The target is a recombinase family protein from an unclassified Streptomyces.

Target sequence: MKPLIYGYMRLFSDVTDQQVYATEQEMRRFAQAAGFQLAAVFHDVESGSHEAFYELGVALRRADAHDVVLPSLPHLSTNDVLQDALLDCLEDRFQAQVHVLATPATQDNLSPADKR

Starting binder sequence: EEEEEERRRIIRLLFRLLRAILRALLRLWKRFRRRRGDDDDDEDEEFWDRIFRRVFRFFDFVAELERQ

Co-folded model of the target and the binder:
Amino acid sequence: MKPLIYGYMRLFSDVTDQQVYATEQEMRRFAQAAGFQLAAVFHDVESGSHEAFYELGVALRRADAHDVVLPSLPHLSTNDVLQDALLDCLEDRFQAQVHVLATPATQDNLSPADKR
Amino acid sequence: EEEEEERRRIIRLLFRLLRAILRALLRLWKRFRRRRGDDDDDEDEEFWDRIFRRVFRFFDFVAELERQ
Repeated sequence: MKPLIYGYMRLFSDVTDQQVYATEQEMRRFAQAAGFQLAAVFHDVESGSHEAFYELGVALRRADAHDVVLPSLPHLSTNDVLQDALLDCLEDRFQAQVHVLATPATQDNLSPADKR
Repeated sequence: EEEEEERRRIIRLLFRLLRAILRALLRLWKRFRRRRGDDDDDEDEEFWDRIFRRVFRFFDFVAELERQ
């Protein structure tokens, strides 16, 4: 039985349904390659709300899951202080490892400067 | 204007304060968890969820002020 991974993304105002679908497919491909089953993808709206972020945390606890995949760190927040706080919460409160999708142009696994 | 710059300074300080509060809450929760064990956690977890959700609602509020 494969361990579960959950996805999280933000729906920015100019995103299309095709782009959302493509991003979810990248998450699914990542999960398959890394030996996970993608259980669900949680979405927050551009308004800056983090309601789905916390529901993701509850789902992780309920499923005893410990892995989350994001398209990139700005999907958590474009504010670096809040982004750091959300990462702290995922790692410490929800005991989850955070995975960020690699793009073909990515030169560093953890560098947000390469994701524009 | 001077008022706008003061507002930006206050917002930056609020973000830093909230992050510090979150980190303090995480330390308190970790101490609490070590004492309790696995089987007694559901009602306690809902209590902690309410606290953490309030902190994130404050983060969201401050982020909205920054956009204005």

All structures and binding effects described here were predicted by computer, and none is an experimental measurement.

## Round 1: positions 1 and 49

E1S+D49G made the starting design a far poorer predicted binder. Binder D49, in helix 2, had hydrogen-bonded to target Y54 and formed salt bridges with target R61 and R93. Glycine only grazed R93 and, being flexible, may also have loosened the helix. Binder position 1 lay in a loop with no lasting target contact, so D49G was the likelier cause.

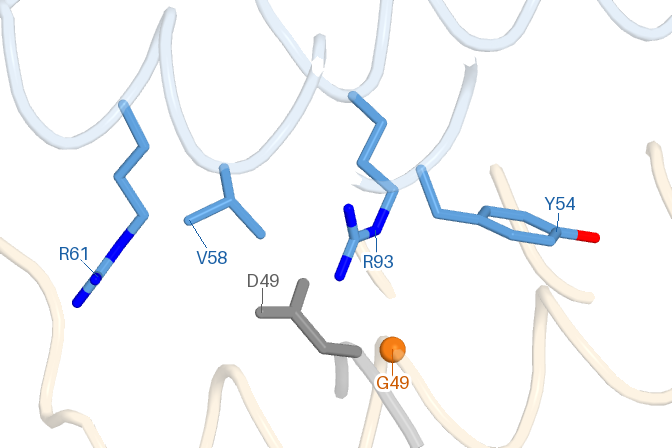
D49G near target Y54, V58, R61 and R93, with the old side chain gray, the new one orange and target residues blue. Throughout, dashed lines are the polar contacts of just the one model drawn; the text counts only contacts that most of the models share.

## Round 2: positions 45 and 53

With E45D+R53H, computed binding went down sharply. In binder helix 2, the shorter D45 still touched target R61 but lacked glutamate's salt bridges to R61 and R93. H53 stayed against target Y54 but lacked arginine's salt bridge to target E55. Either loss could have mattered, and the first suggested that a matching charge also needs enough reach.

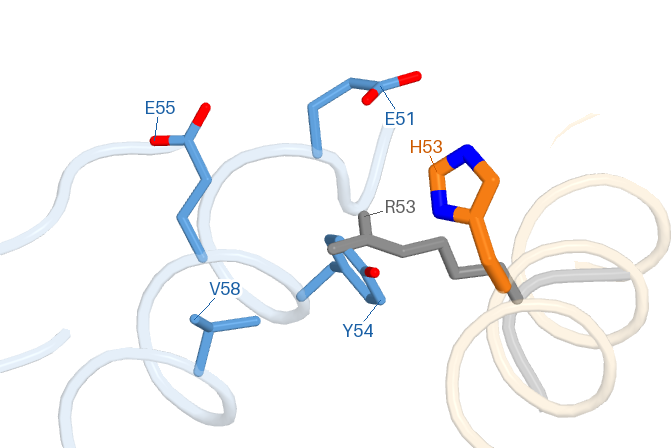
R53H beside target E51, Y54, E55 and V58.

## Round 3: positions 15 and 53

F15Y+R53I gave a poorer predicted binder than the start. In binder helix 1, Y15 kept phenylalanine's contacts with target N79 and V81 and added L82. I53 still lay against target Y54 but, being uncharged, could not pair with E55. That loss or the added tyrosine hydroxyl may have outweighed the extra packing.

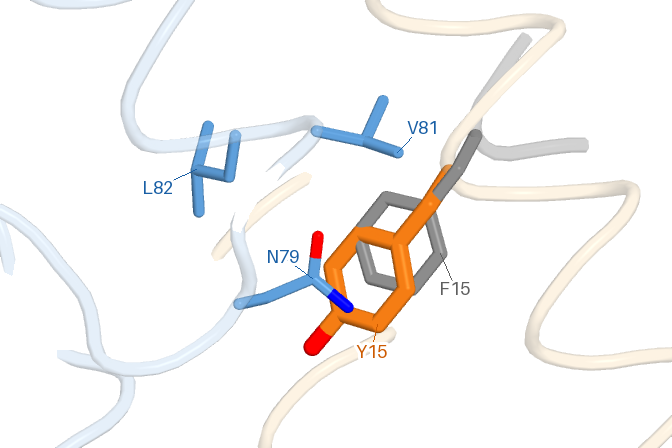
F15Y with target N79, V81 and L82.

## Round 4: positions 49 and 60

Computed binding fell steeply with D49F+D60S, and the binder could not be placed reliably on the target. Binder D60, in helix 2, had rested against target S49 and hydrogen-bonded to H50, including its backbone. Serine might have been too short for that role, while phenylalanine at binder position 49 offered no charge to target R61 and R93.

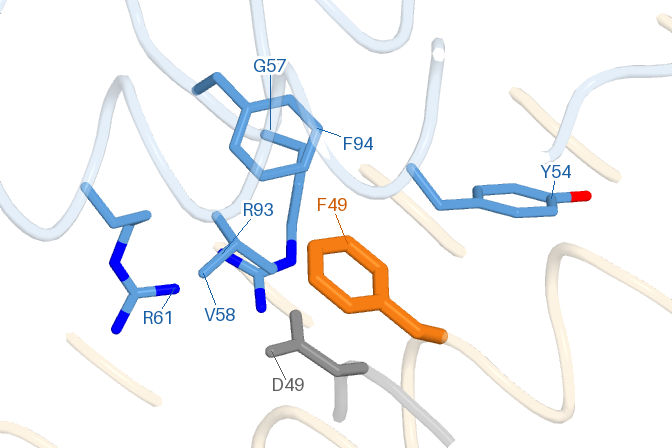
D49F among target Y54, V58, R61 and R93.

## Round 5: positions 19 and 45

R19W+E45Q produced a much poorer predicted binder, with no trustworthy model of the complex. Binder R19, in helix 1, had touched target V81 and paired with D84, and tryptophan replaced its charge with a bulky ring. Glutamine kept the length of binder E45 but lacked the charge that suited target R61 and R93. The two effects could not be separated.

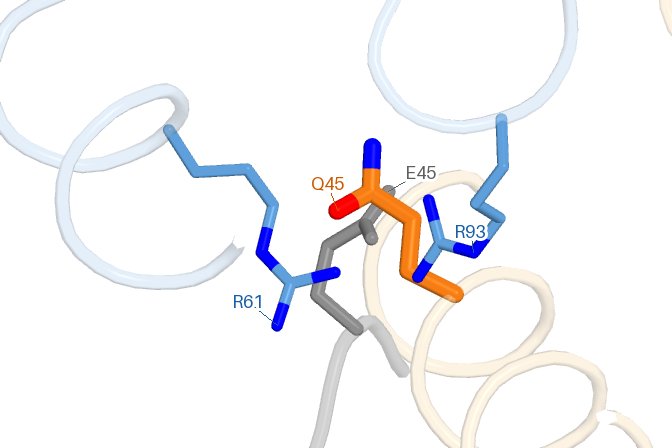
E45Q facing target R61 and R93.

## Round 6: positions 19 and 53

After R19L+R53F, computed binding again went far down, and the binder's position was uncertain. These binder arginines had formed salt bridges with target D84 and E55, respectively. Arginine can lay its hydrocarbon stem against a neighbor while pairing its tip with an acid, whereas leucine and phenylalanine offer only packing, which may explain the decline.

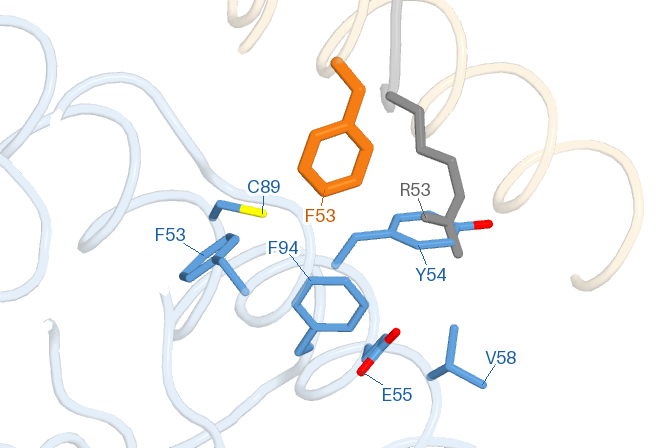
R53F near target F53, Y54, E55 and V58.

## Round 7: positions 48 and 59

W48F+F59M was a better predicted binder and became the best design so far. Both swaps lay in binder helix 2. Position 48 only brushed target Y54 and R93 with either ring. F59 had rested on target L82 and A85, whereas M59 met L82 and H50, and binder F56 now reached H50 too.

Flexible methionine may have fitted this surface better than a rigid ring, although neither swap was tested alone. The gain came despite the loss of the salt bridge between binder R19 and target D84, which therefore seemed dispensable.

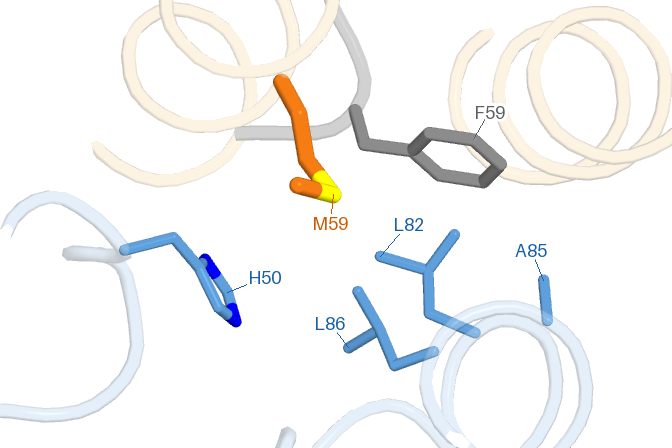
F59M with target H50, L82, A85 and L86.

## Round 8: positions 33 and 52

Adding R33Y+F52I to the round 7 design sent computed binding down a long way. Binder R33, in helix 1, had hydrogen-bonded to the backbone of target D92, while tyrosine merely skimmed Q95. Binder F52, in helix 2, had lain against target Y54 and R93, while isoleucine made only faint contact with C89. A flat ring probably suited those neighbors better than a short, branched chain, though the lost hydrogen bond may also have counted.

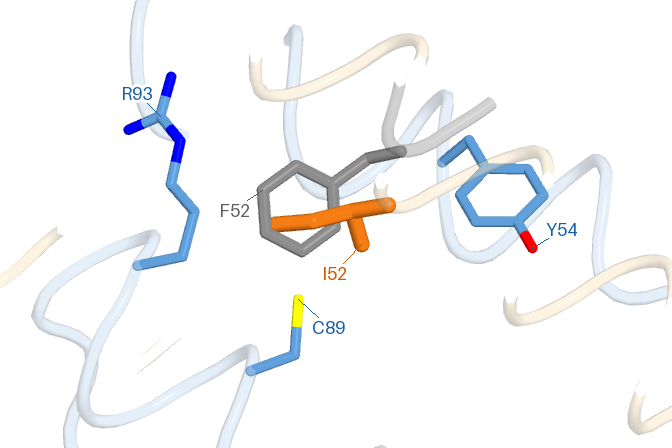
F52I beside target Y54, C89 and R93.

## Round 9: positions 45 and 49

E45R+D49V was a far poorer predicted binder than the round 7 design and yielded no dependable arrangement of the two proteins. Both binder acids had paired with target R61 and R93. The swaps removed both negative charges and introduced a positive one, plausibly turning attraction into repulsion.

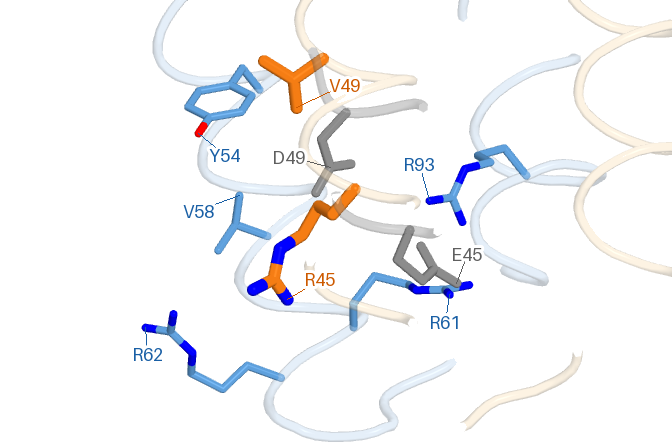
E45R and D49V near target Y54, V58, R61, R62 and R93.

## Round 10: positions 16 and 49

With R16H+D49R, computed binding dropped heavily and the complex could not be modelled with confidence. Binder R16, in helix 1, had made only glancing contact with target V81. The more likely problem was binder R49, which put a positive charge where aspartate had engaged target R61 and R93.

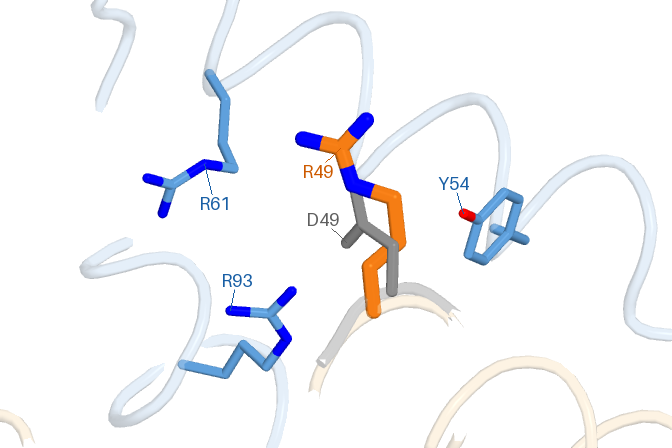
D49R with target Y54, R61 and R93.

## Round 11: positions 21 and 29

Computed binding went up with I21L+W29Y, and this variant replaced the round 7 design as the best design so far. Both swaps lay in binder helix 1, where position 21 had no persistent target contact before or after. W29 had touched target R93 and hydrogen-bonded to the backbone of D92. Y29 lay against both residues and hydrogen-bonded to R93 instead, while binder M59 gained contact with target L86.

Tyrosine's smaller ring and hydroxyl may have suited this charged patch better. An indirect contribution from leucine, which favors helices more than isoleucine does, remained possible.

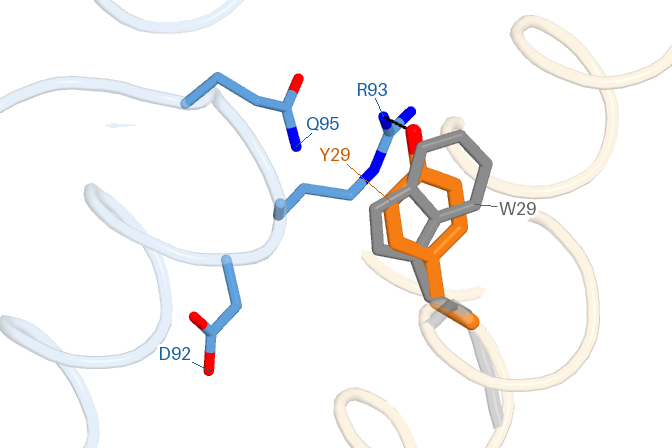
W29Y beside target D92, R93 and Q95.

## Round 12: positions 60 and 63

D60T+A63V made the round 11 design a much poorer predicted binder. T60 touched target G48 but lost aspartate's contact with S49 and its hydrogen bonds to H50. Farther along binder helix 2, A63 had sat against target G48, whereas the larger valine met N79. Lost hydrogen bonding and crowding near the target's G48 loop were both plausible causes.

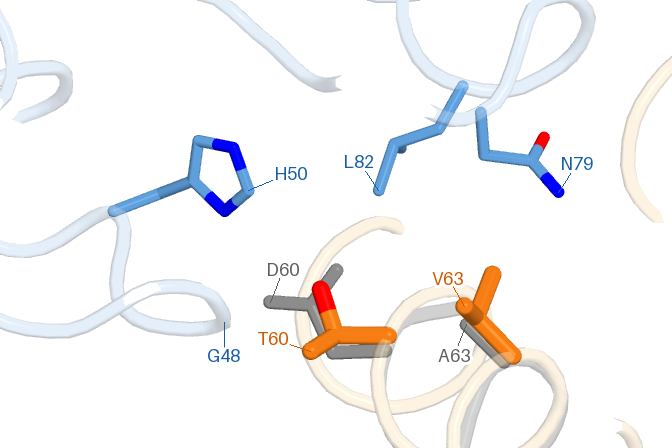
D60T and A63V near target G48, H50, N79 and L82, with the old binder laid onto the new pose.

## Round 13: positions 17 and 52

L17G+F52L lowered computed binding greatly. Binder L52 kept contact with target R93 but, unlike phenylalanine, missed Y54, and binder D49 lost its hold on Y54 as well. Binder position 17 made no lasting target contact, although glycine there could have destabilized helix 1, so the loss could not be assigned to F52L alone.

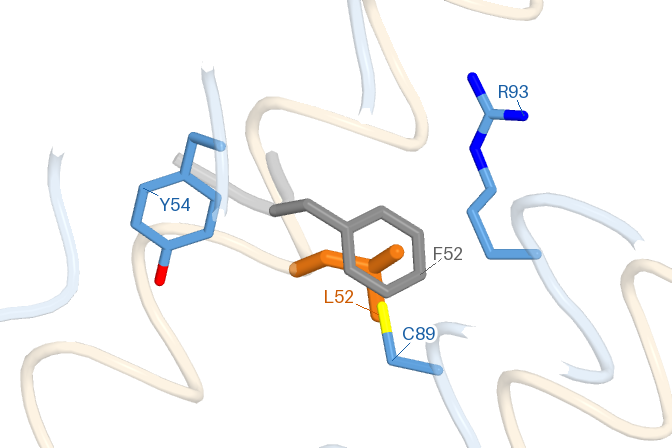
F52L with target Y54, C89 and R93.

## Round 14: positions 16 and 52

R16K+F52L was also a far poorer predicted binder than the round 11 design. Lysine at binder position 16 gave up only a marginal contact with target V81. L52 again touched target R93 without Y54, and binder F56 lost target H50 and Y54. Seeing a large decline beside this mild second swap strengthened the inference that position 52 needed its ring.

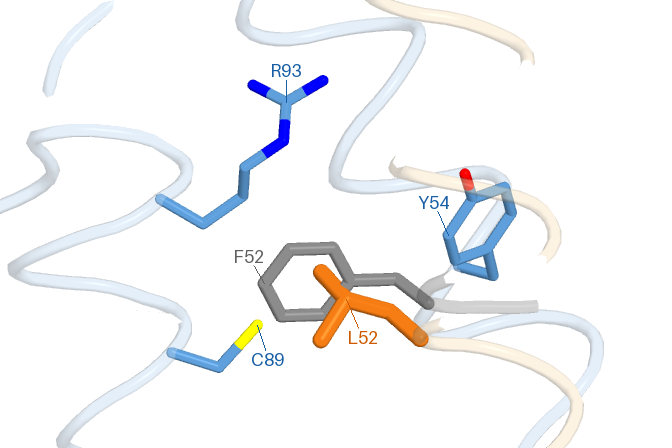
F52L near target Y54, C89 and R93.

## Round 15: positions 12 and 49

Computed binding went far down with R12Y+D49G. Binder position 12, in helix 1, had no stable target contact with either side chain. G49 again gave up aspartate's bonds to target Y54, R61 and R93. The binder shifted on the target, and its Y29 and E45 lost hydrogen bonds to R93, suggesting that D49 had helped hold its neighbors in place.

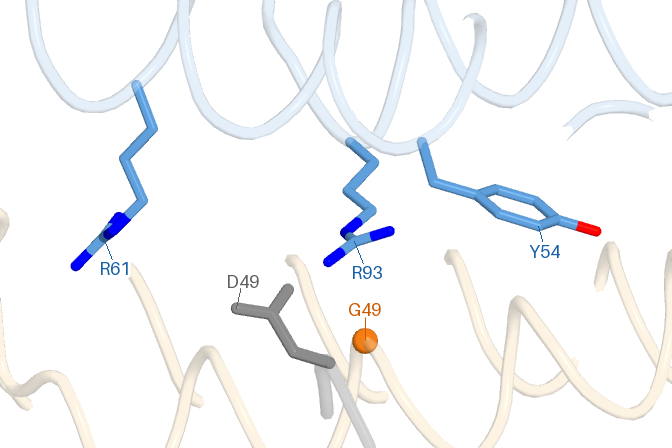
D49G beside target Y54, R61 and R93.

## Round 16: positions 15 and 49

F15L+D49G left computed binding about unchanged, and the round 11 design remained the best design so far. G49 lost the same bonds as before, and the binder again shifted. Binder L15 touched target V81 in place of N79 and L82, binder R12 formed a salt bridge with target D80, and binder R19 settled against D84 and A85.

These helix 1 contacts may have offset the loss. The previous round had differed both in keeping F15 and in lacking R12, so leucine could not take sole credit. Still, D49 was evidently replaceable in at least one setting.

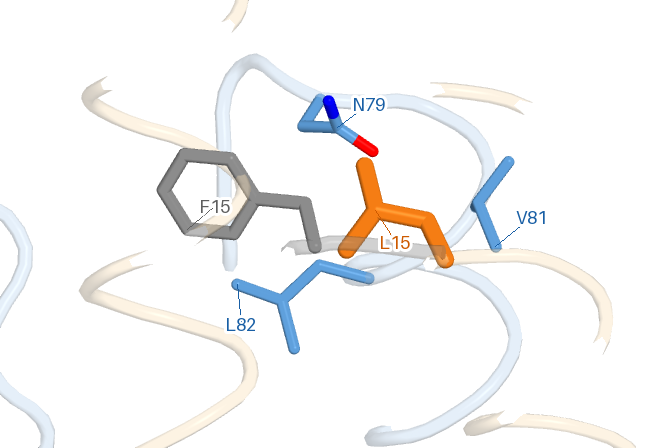
F15L with target N79, V81 and L82.

## Round 17: positions 49 and 60

D49W+D60Y gave a much poorer predicted binder whose placement was unreliable. Large aromatic rings replaced the small binder acids that had bonded to target Y54, R61 and R93 at one site and H50 at the other. As in round 4, lost polar bonds were a plausible cause, here perhaps compounded by crowding.

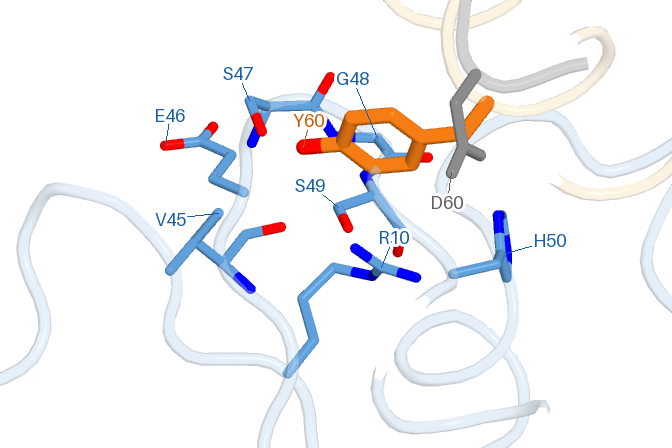
D60Y near target S47, G48, S49 and H50, with the variant laid onto the earlier design's pose.

## Round 18: positions 22 and 26

With L22N+L26V, computed binding went down markedly. In binder helix 1, L22 had rested on target A85, which the polar asparagine scarcely reached. L26 had fitted against target D88, C89 and R93, whereas the shorter valine met only D92. Both swaps probably weakened packing against this target helix, and both replacements were less favorable to helix formation than leucine.

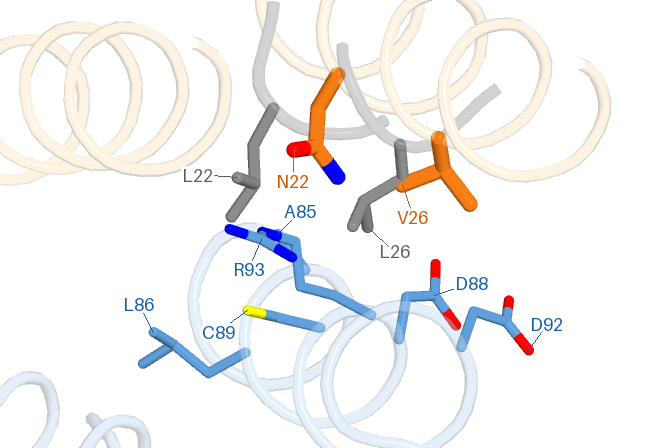
L26V and L22N along target A85, L86, D88, C89, D92 and R93.

## What the predictions favored

The best design overall came from round 11 and carried I21L+W29Y+W48F+F59M. It was a far better predicted binder than the start, with a confidently modelled interface.

Final binder sequence: EEEEEERRRIIRLLFRLLRALLRALLRLYKRFRRRRGDDDDDEDEEFFDRIFRRVFRFMDFVAELERQ

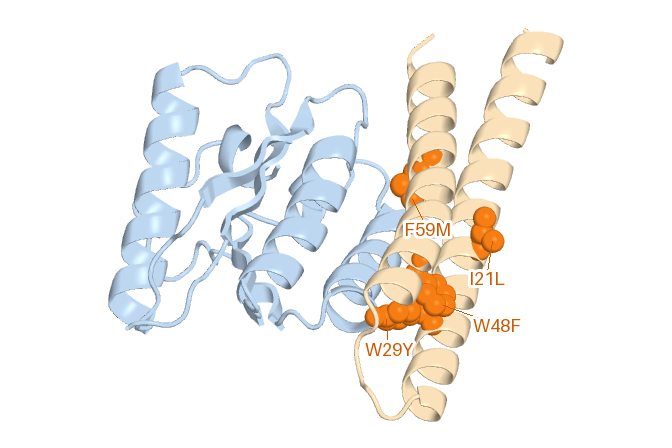
The final complex, with the target pale blue, the binder pale orange and side chains that differ from the start as orange spheres.

The predictions favored a nonpolar center made of binder L22 and L26 against target A85 and C89, an aromatic F52 against Y54 and R93, and F56 against H50, F53, Y54, L86 and C89. Both improvements included a slimmer side chain at the interface: flexible M59 beside target H50, L82 and L86, and hydrogen-bonding Y29 beside D92 and R93. Binder F15 covered target N79 and L82, though leucine remained a candidate there.

Around that center, they favored complementary charges and hydrogen bonds. Binder E45 and D49 supplied acids for target R61 and R93, R53 supplied a positive charge for E55, and D60 bonded to H50, with the small A63 beside G48. Binder R23 and K30 paired with target D88 and D92, but were never varied, nor was F56.

Since every round combined two swaps, lessons about single positions remained inferences. On that evidence, the predictions argued against positive or bulky residues facing target R61 and R93, shortening or neutralizing binder E45, replacing R53 or D60, putting an aliphatic chain in place of F52, and making the leucines at 22 and 26 polar or shorter. Removing D49 was tolerated only when helix 1 found new contacts, and even then brought no predicted gain.